# Binder substitutions against a polyhydroxyalkanoic acid system family protein

The surface the binder covers is mostly helical: a run of hydrophobic side chains bordered by charged and polar ones. It belongs to a polyhydroxyalkanoic acid system family protein from Betaproteobacteria, and the sequence used may represent a single domain. The binder is a 92-residue minibinder that faces this surface with its first and third helices.

Target sequence: MATIRVVRKHGLTQAKAKLAAEKMAKDLHRRFDLVCTWDDDYCRFERSGLNGNMRVDKEEITLDVKLGFLLSAVAPSIERAIHEELDELVGEPGAKAPKAAPKASPKAAAKPSSKRKG

Starting binder: DGEEEEDEEEEREIFEIAKQLAKKMDEMFDALESGDEDRFIKAMRELMELWRKFRRIIRRHPYREEYREFEKIFMQMFEFRFERVLERRKKQ

Backbone model:
């Protein structure tokens, strides 16, 4: 049986990430008949042949899905759909511009060794 | 000759059909988004043939709930994919 694990850094406040996760859970319930149960920042969802959970913390949304025998055959399509839904709900932080920190990242500022006299 | 061999072979067959269903669904929607009408029609025709084959197998196993659940979920995936493509085309 296949297991899907998706971890997405959301780049939001925890409150905003929670709202996005709640919207996703409502969409899952509406479109796939998943029964969703919340306990704070943890959501358990299930139906016959598919169950899992979603956890929202300060930095990440974590989604774990367990698939039955036949659904395991389409796990790649399901995982792709999860990534696409997360992209729409939380967006890709910094996806448009590389986070290439040419802003004199710590590497470029490594010459100030005044902290050690050495 | 063995009944266990026939059950294993049929389970392998339906698992492969499920994989092909998902693959053809992806091909069909890829063609729809690219505007390739010939490719879309071909993928759709092949998907319908696989679907017919899948349904024939699960009708022989009315007590296998996982087969019926897959049928339901696959239809829901198909509807979801179709609506998303239509919404994209409307906004463009």
């Amino acid at each position: 049986m296949a297991t899907i694990r998706v971890v997405r850094k959301h780049g939001l406040t925890q409150a905003k990430a929670k709202l996005a996760a709640e919207k996703m859970a409502k969409d899952l319930h509406r479109r796939f008949d998943l029964v969703c149960t919340w306990d704070d920042d943890y959501c358990r969802f299930e139906r016959s042949g598919l169950n899992g959970n979603m956890r929202v913390d300060k930095e990440e949304i974590t989604l774990d899905v367990k698939l039955g025998f036949l659904l395991s055959a389409v796990a790649p399509s399901i995982e792709r759909a999860i990534h696409e839904e997360l992209d729409e709900l939380v967006g890709e932080p910094g996806a448009k511009a590389p986070k290439a920190a040419p802003k004199a990242s710590p590497k470029a500022a490594a010459k100030p060794s005044s902290k050690r006299k050495g | 000759d063995g009944e266990e061999e026939e059950d294993e072979e049929e389970e392998r067959e339906i698992f492969e059909i499920a994989k092909q269903l998902a693959k053809k669904m992806d091909e069909m929607f890829d063609a729809l988004e690219s505007g390739d009408e010939d490719r879309f029609i071909k993928a759709m025709r092949e998907l319908m043939e696989l679907w017919r084959k899948f349904r024939r197998i699960i009708r022989r196993h009315p007590y296998r709930e996982e087969y019926r659940e897959f049928e339901k979920i696959f239809m829901q995936m198909f509807e979801f994919r179709f609506e998303r493509v239509l919404e994209r085309r409307k906004k463009q």

Nothing here is measured: the structures are predictions, and each outcome comes from comparing modelled interfaces. Every step applies one or more substitutions to the working design, the best binder so far, and is judged against it.

## Step 1: F15H/K19T/D26E

F15H/K19T/D26E, all in the binder's first helix, make the modelled interaction weaker. Binder F15 rests against target F69, S72 and A73, whereas the smaller, more polar histidine keeps only F69, adding a hydrogen bond to its backbone. T19 hardly reaches target A73, which the lysine lay against. Binder E26 preserves the hydrogen bond to target S77 and adds a salt bridge to R80.

The new polar contacts may not make up for the thinner packing around target A73, but no single substitution can be blamed. None is kept.

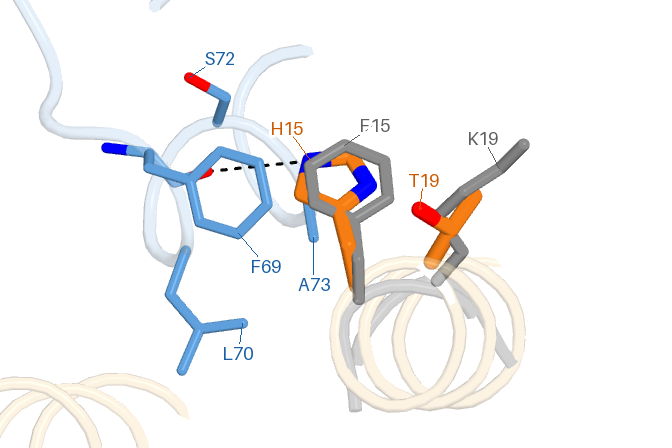
F15H and K19T near target F69, L70, S72 and A73, with old side chains in gray, new ones in orange and target residues in blue. Dashes in these pictures mark polar contacts in a single prediction; the discussion ignores those that don't recur across predictions.

## Step 2: A22T/E69F/F70V

A22T/E69F/F70V bring a large predicted loss. In the first helix, T22 trades alanine's contact with target V74 for a hydrogen bond to the A73 backbone. In the third, phenylalanine at binder position 69 meets target F32, R47 and L71 but cannot form glutamate's salt bridge to R47. Valine at binder position 70 still touches target L70 and L71, yet falls short of V74.

The pose shifts, rearranging the contacts of binder I73 and breaking the hydrogen bond from binder D26 to target S77. Losing a salt bridge and two contacts with target V74 plausibly contributes, though the effects cannot be separated. The working design stands.

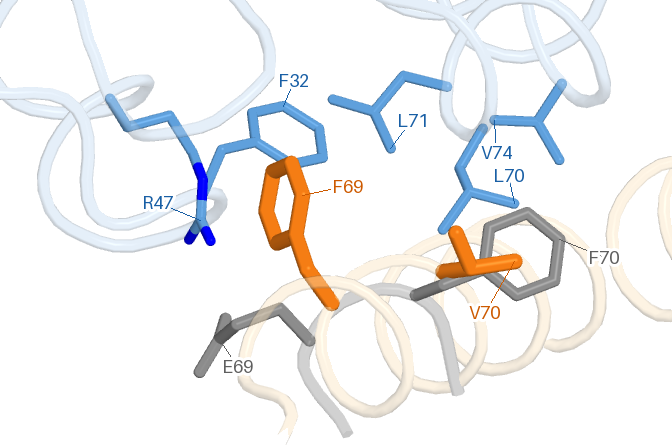
E69F and F70V with target F32, R47, L70, L71 and V74, the old binder laid onto the new pose.

## Step 3: Q76V

With Q76V, the modelled interaction weakens. Binder Q76, in the third helix, lies against target F32 and hydrogen-bonds to D33, R47 and the backbone of R31. Valine packs against R31 and F32 but offers no side-chain donor or acceptor. The bond from binder D26 to target S77 also disappears.

This polar corner of the target seems to suit an amide, which can both donate and accept hydrogen bonds, so glutamine stays.

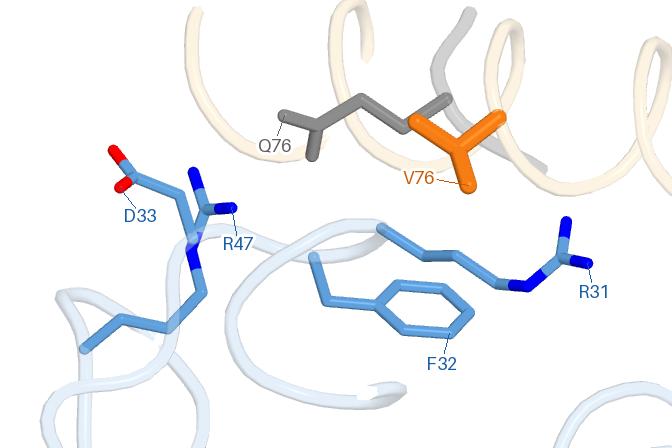
Q76V among target R31, F32, D33 and R47.

## Step 4: E83M

E83M leaves the predicted binding about where it was. The glutamate, late in the binder's third helix, forms a salt bridge with target R31, which methionine only grazes. The pair apparently adds little, perhaps because water competes for charges at the rim of an interface. E83 is retained.

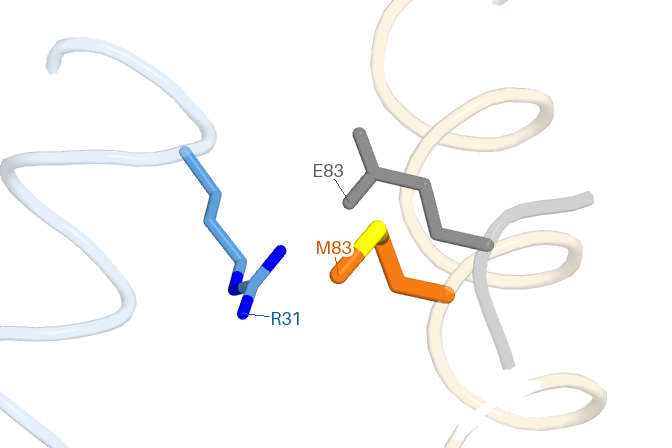
E83M beside target R31.

## Step 5: I14Y/A18R/R84Y

The predicted loss from I14Y/A18R/R84Y is large, and the model no longer places the binder with any confidence. In the working design, I14 sits against target L70, A18 lightly brushes target L70, A73 and V74, and R84 pairs with target E88.

A long, charged arginine might crowd the hydrophobic patch facing position 18, and tyrosine at 84 cannot form a salt bridge. Without a reliable pose these remain guesses. All three substitutions are dropped.

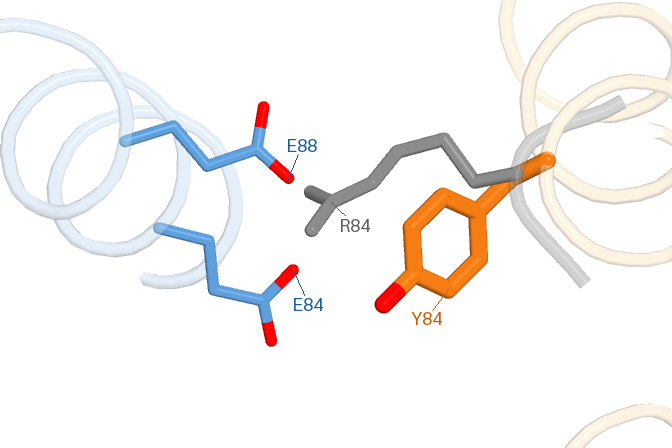
R84Y near target E84 and E88, the variant laid onto the earlier design's pose.

## Step 6: D26I

D26I results in a predicted loss. The aspartate in the binder's first helix accepts a hydrogen bond from target S77, while isoleucine leans on target P76 instead. That nonpolar contact seems a poor exchange for a partner to the serine hydroxyl. D26 remains, though the glutamate variant in step 1 shows that keeping this bond does not guarantee a gain.

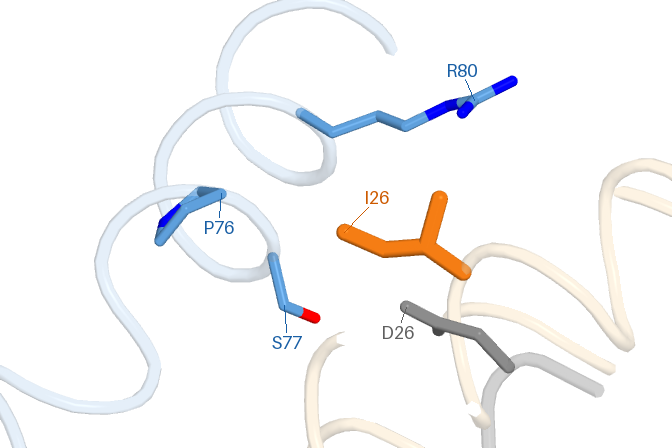
D26I with target P76, S77 and R80.

## Step 7: E66F

The modelled interaction becomes much weaker with E66F. Both side chains pack against target F69 from the binder's third helix, and the only other contact change is a new one between binder M77 and target S77. The contacts do not explain a drop this large. An aromatic neighbour on the target is evidently not enough to favor another ring, and the substitution is discarded.

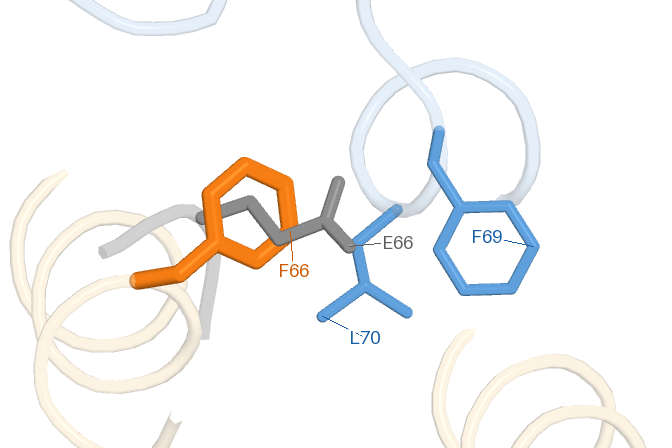
E66F next to target F69 and L70.

## Step 8: F70Y

F70Y weakens the modelled interaction. Binder F70 spans target L70, L71 and V74, and tyrosine loses the L71 contact. Its hydroxyl is probably awkward among these aliphatic side chains. Valine in step 2 also reached only part of this cluster, which suggests that full nonpolar coverage matters. Phenylalanine stays.

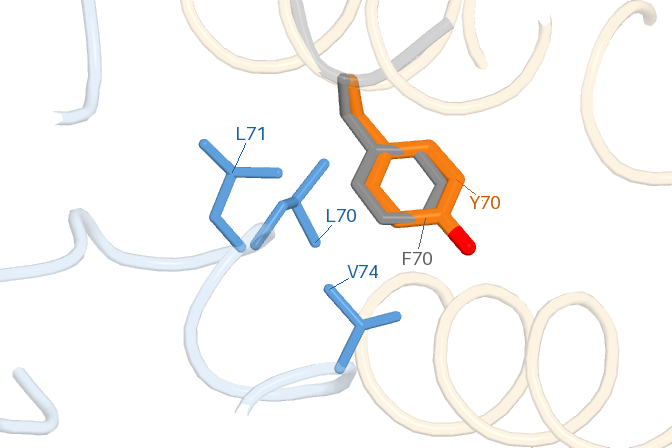
F70Y against target L70, L71 and V74.

## Step 9: K19R

K19R makes no appreciable difference to the predicted binding. Lysine in the binder's first helix lies along target A73, whereas arginine makes only glancing contact. Close packing here thus seems dispensable, at least when the side chain remains long and positive. The working design keeps K19.

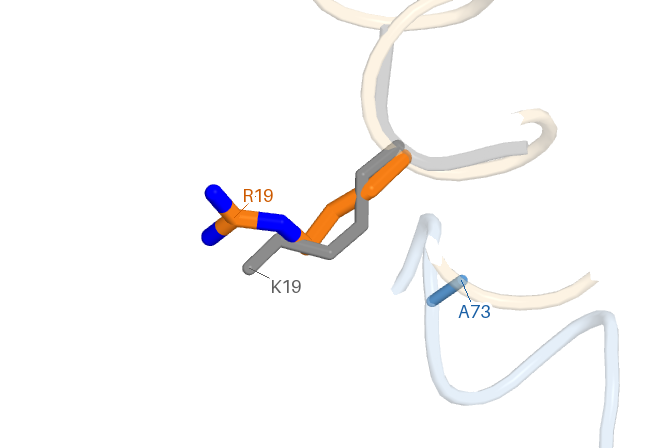
K19R near target A73.

## Step 10: F54N

A predicted loss follows F54N. Binder F54, in the second helix, only skims target L70, and asparagine makes no consistent target contact. Elsewhere, binder F70 loses target L71, while binder I14 and M77 pick up target F69 and S77, respectively.

The effect may be indirect: a large hydrophobic residue could brace the helices that do the binding, a role a small polar one would fill poorly. F54 is kept.

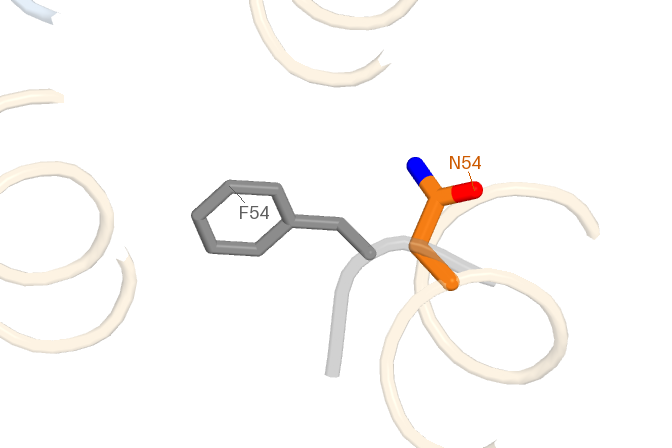
F54N, the old binder laid onto the new pose, with no target residue close enough to be drawn.

## Step 11: F15Y/E66D/F82Y

F15Y/E66D/F82Y make the modelled interaction stronger. Binder Y15 preserves the packing against target F69, S72 and A73 that histidine partly lost in step 1. D66 keeps the negative charge but is shorter, and only brushes target F69 and L70. Binder position 82, in the third helix, has no lasting target contact with either ring.

The contacts offer no clear reason for the gain, and no substitution can take the credit alone. All three enter the working design.

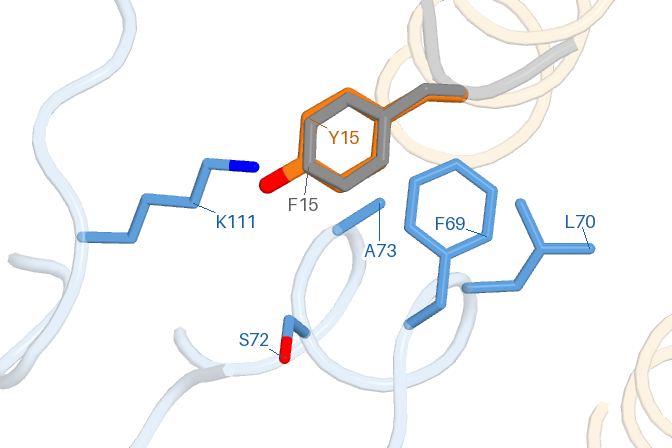
F15Y with target F69, L70, S72, A73 and K111, the old binder laid onto the new pose.

## Step 12: M48D

The modelled interaction is essentially unchanged by M48D. Neither side chain at this second-helix position holds a contact with the target, which probably explains why even a new charge goes unnoticed. Methionine remains.

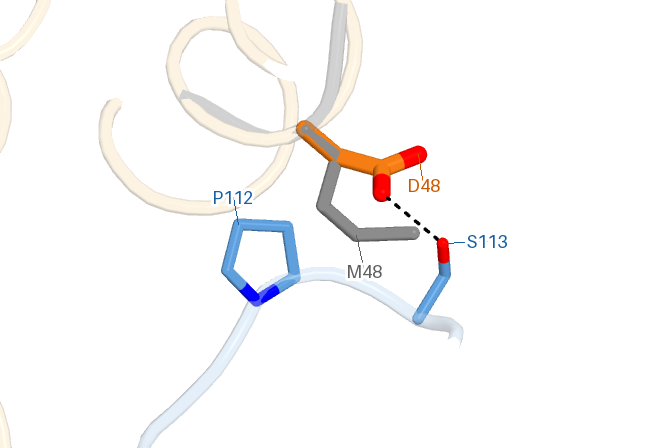
M48D near target P112 and S113, the old binder laid onto the new pose.

## Step 13: M75Q

M75Q yields neither a predicted gain nor a loss. Although it adjoins binder Q76 in the third helix, position 75 does not engage the target as methionine or glutamine, consistent with adjacent helical residues pointing in different directions. The substitution is not adopted.

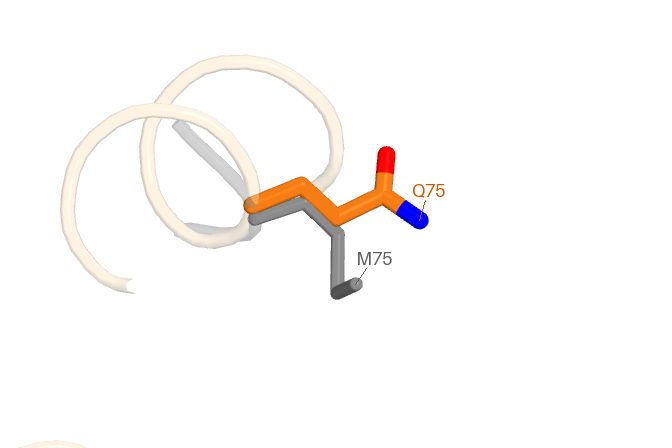
M75Q, with no target residue close enough to be drawn.

## Step 14: M77F

M77F gives a predicted gain. In the working design, this third-helix methionine touches target F32 and I78. Phenylalanine keeps both and extends to target V74, S77 and A81, while binder R84 gains packing against target E85.

The broad, rigid ring appears to fill this largely hydrophobic hollow more completely than a slender, flexible methionine. F77 is carried forward.

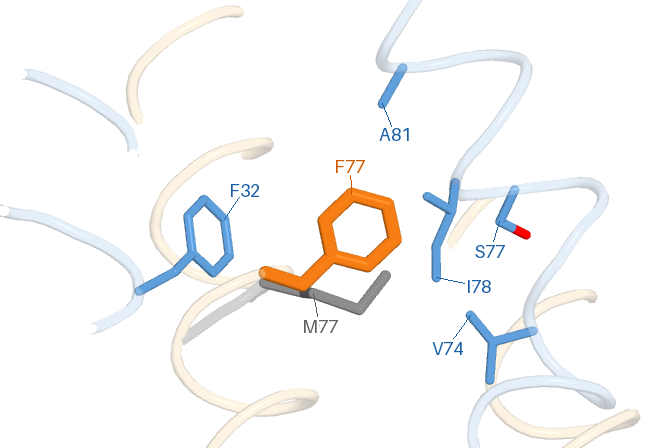
M77F among target F32, V74, S77, I78 and A81.

## Step 15: E37Y

With E37Y, the predicted binding holds level. This position in the binder's second helix makes no sustained target contact before or after, so the added ring seems to have nothing on the target to pack against. E37 stays.

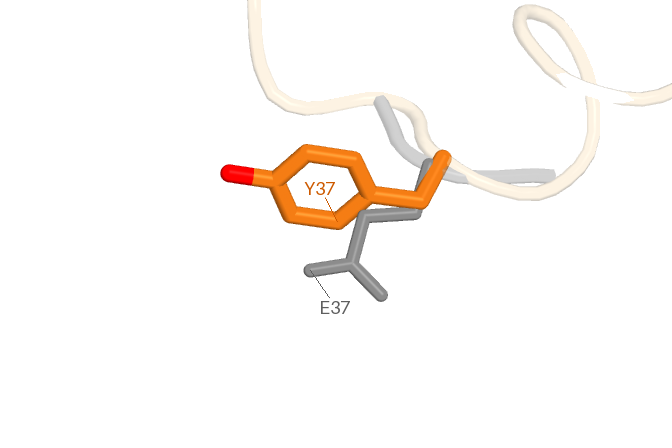
E37Y, with no target residue close enough to be drawn.

## Step 16: F40Y

F40Y has little effect on the modelled interaction. Neither ring engages the target from this second-helix position, and the extra hydroxyl appears tolerated, unlike at binder position 70. The working design is unchanged.

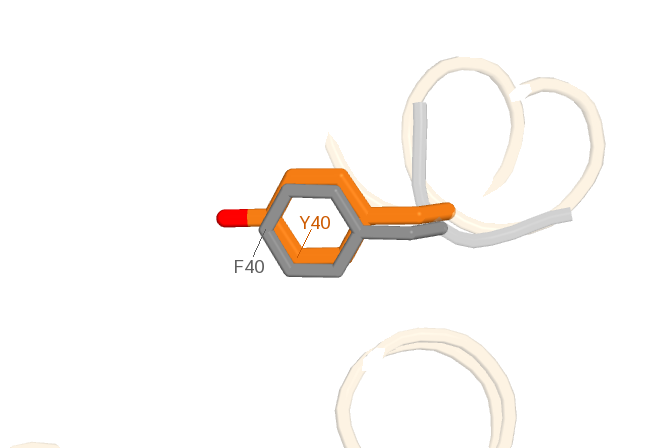
F40Y, with no target residue close enough to be drawn.

## The final design

The best design comes from step 14 and carries F15Y/E66D/M77F/F82Y. Its interface is confidently predicted, and its modelled interaction is much stronger than that of the starting binder.

Final binder: DGEEEEDEEEEREIYEIAKQLAKKMDEMFDALESGDEDRFIKAMRELMELWRKFRRIIRRHPYREDYREFEKIFMQFFEFRYERVLERRKKQ

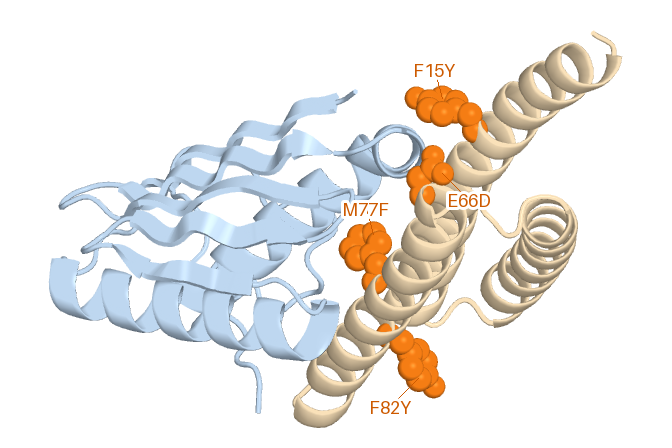
The whole final complex, with the target in pale blue, the binder in pale orange and side chains that differ from the start as orange spheres.

## What the target wants from a binder

The predictions favor broad nonpolar coverage of target F32, L70, L71, V74 and I78. Phenylalanines at binder positions 70 and 77 have the most direct support. Binder I14, A22, Y67, I73 and F80 add packing, though none was varied alone. At position 15, phenylalanine or tyrosine covers target F69, S72 and A73, and binder F54 may provide support from behind.

Around that core, the predictions favor polar partners: binder Q76 for target D33, R47 and the R31 backbone, and binder D26 for target S77. An acidic residue at binder position 66 features in every working design. Salt bridges from binder E69 to target R47 and from binder R84 to target E85 are present but were not tested in isolation, while the one from binder E83 to target R31 appears expendable.

The predictions argue against aliphatic replacements at binder positions 26 and 76, phenylalanine at 66, tyrosine at 70 and asparagine at 54. Substitutions at binder positions 37, 40, 48 and 75, which lack steady target contact, bring no predicted benefit.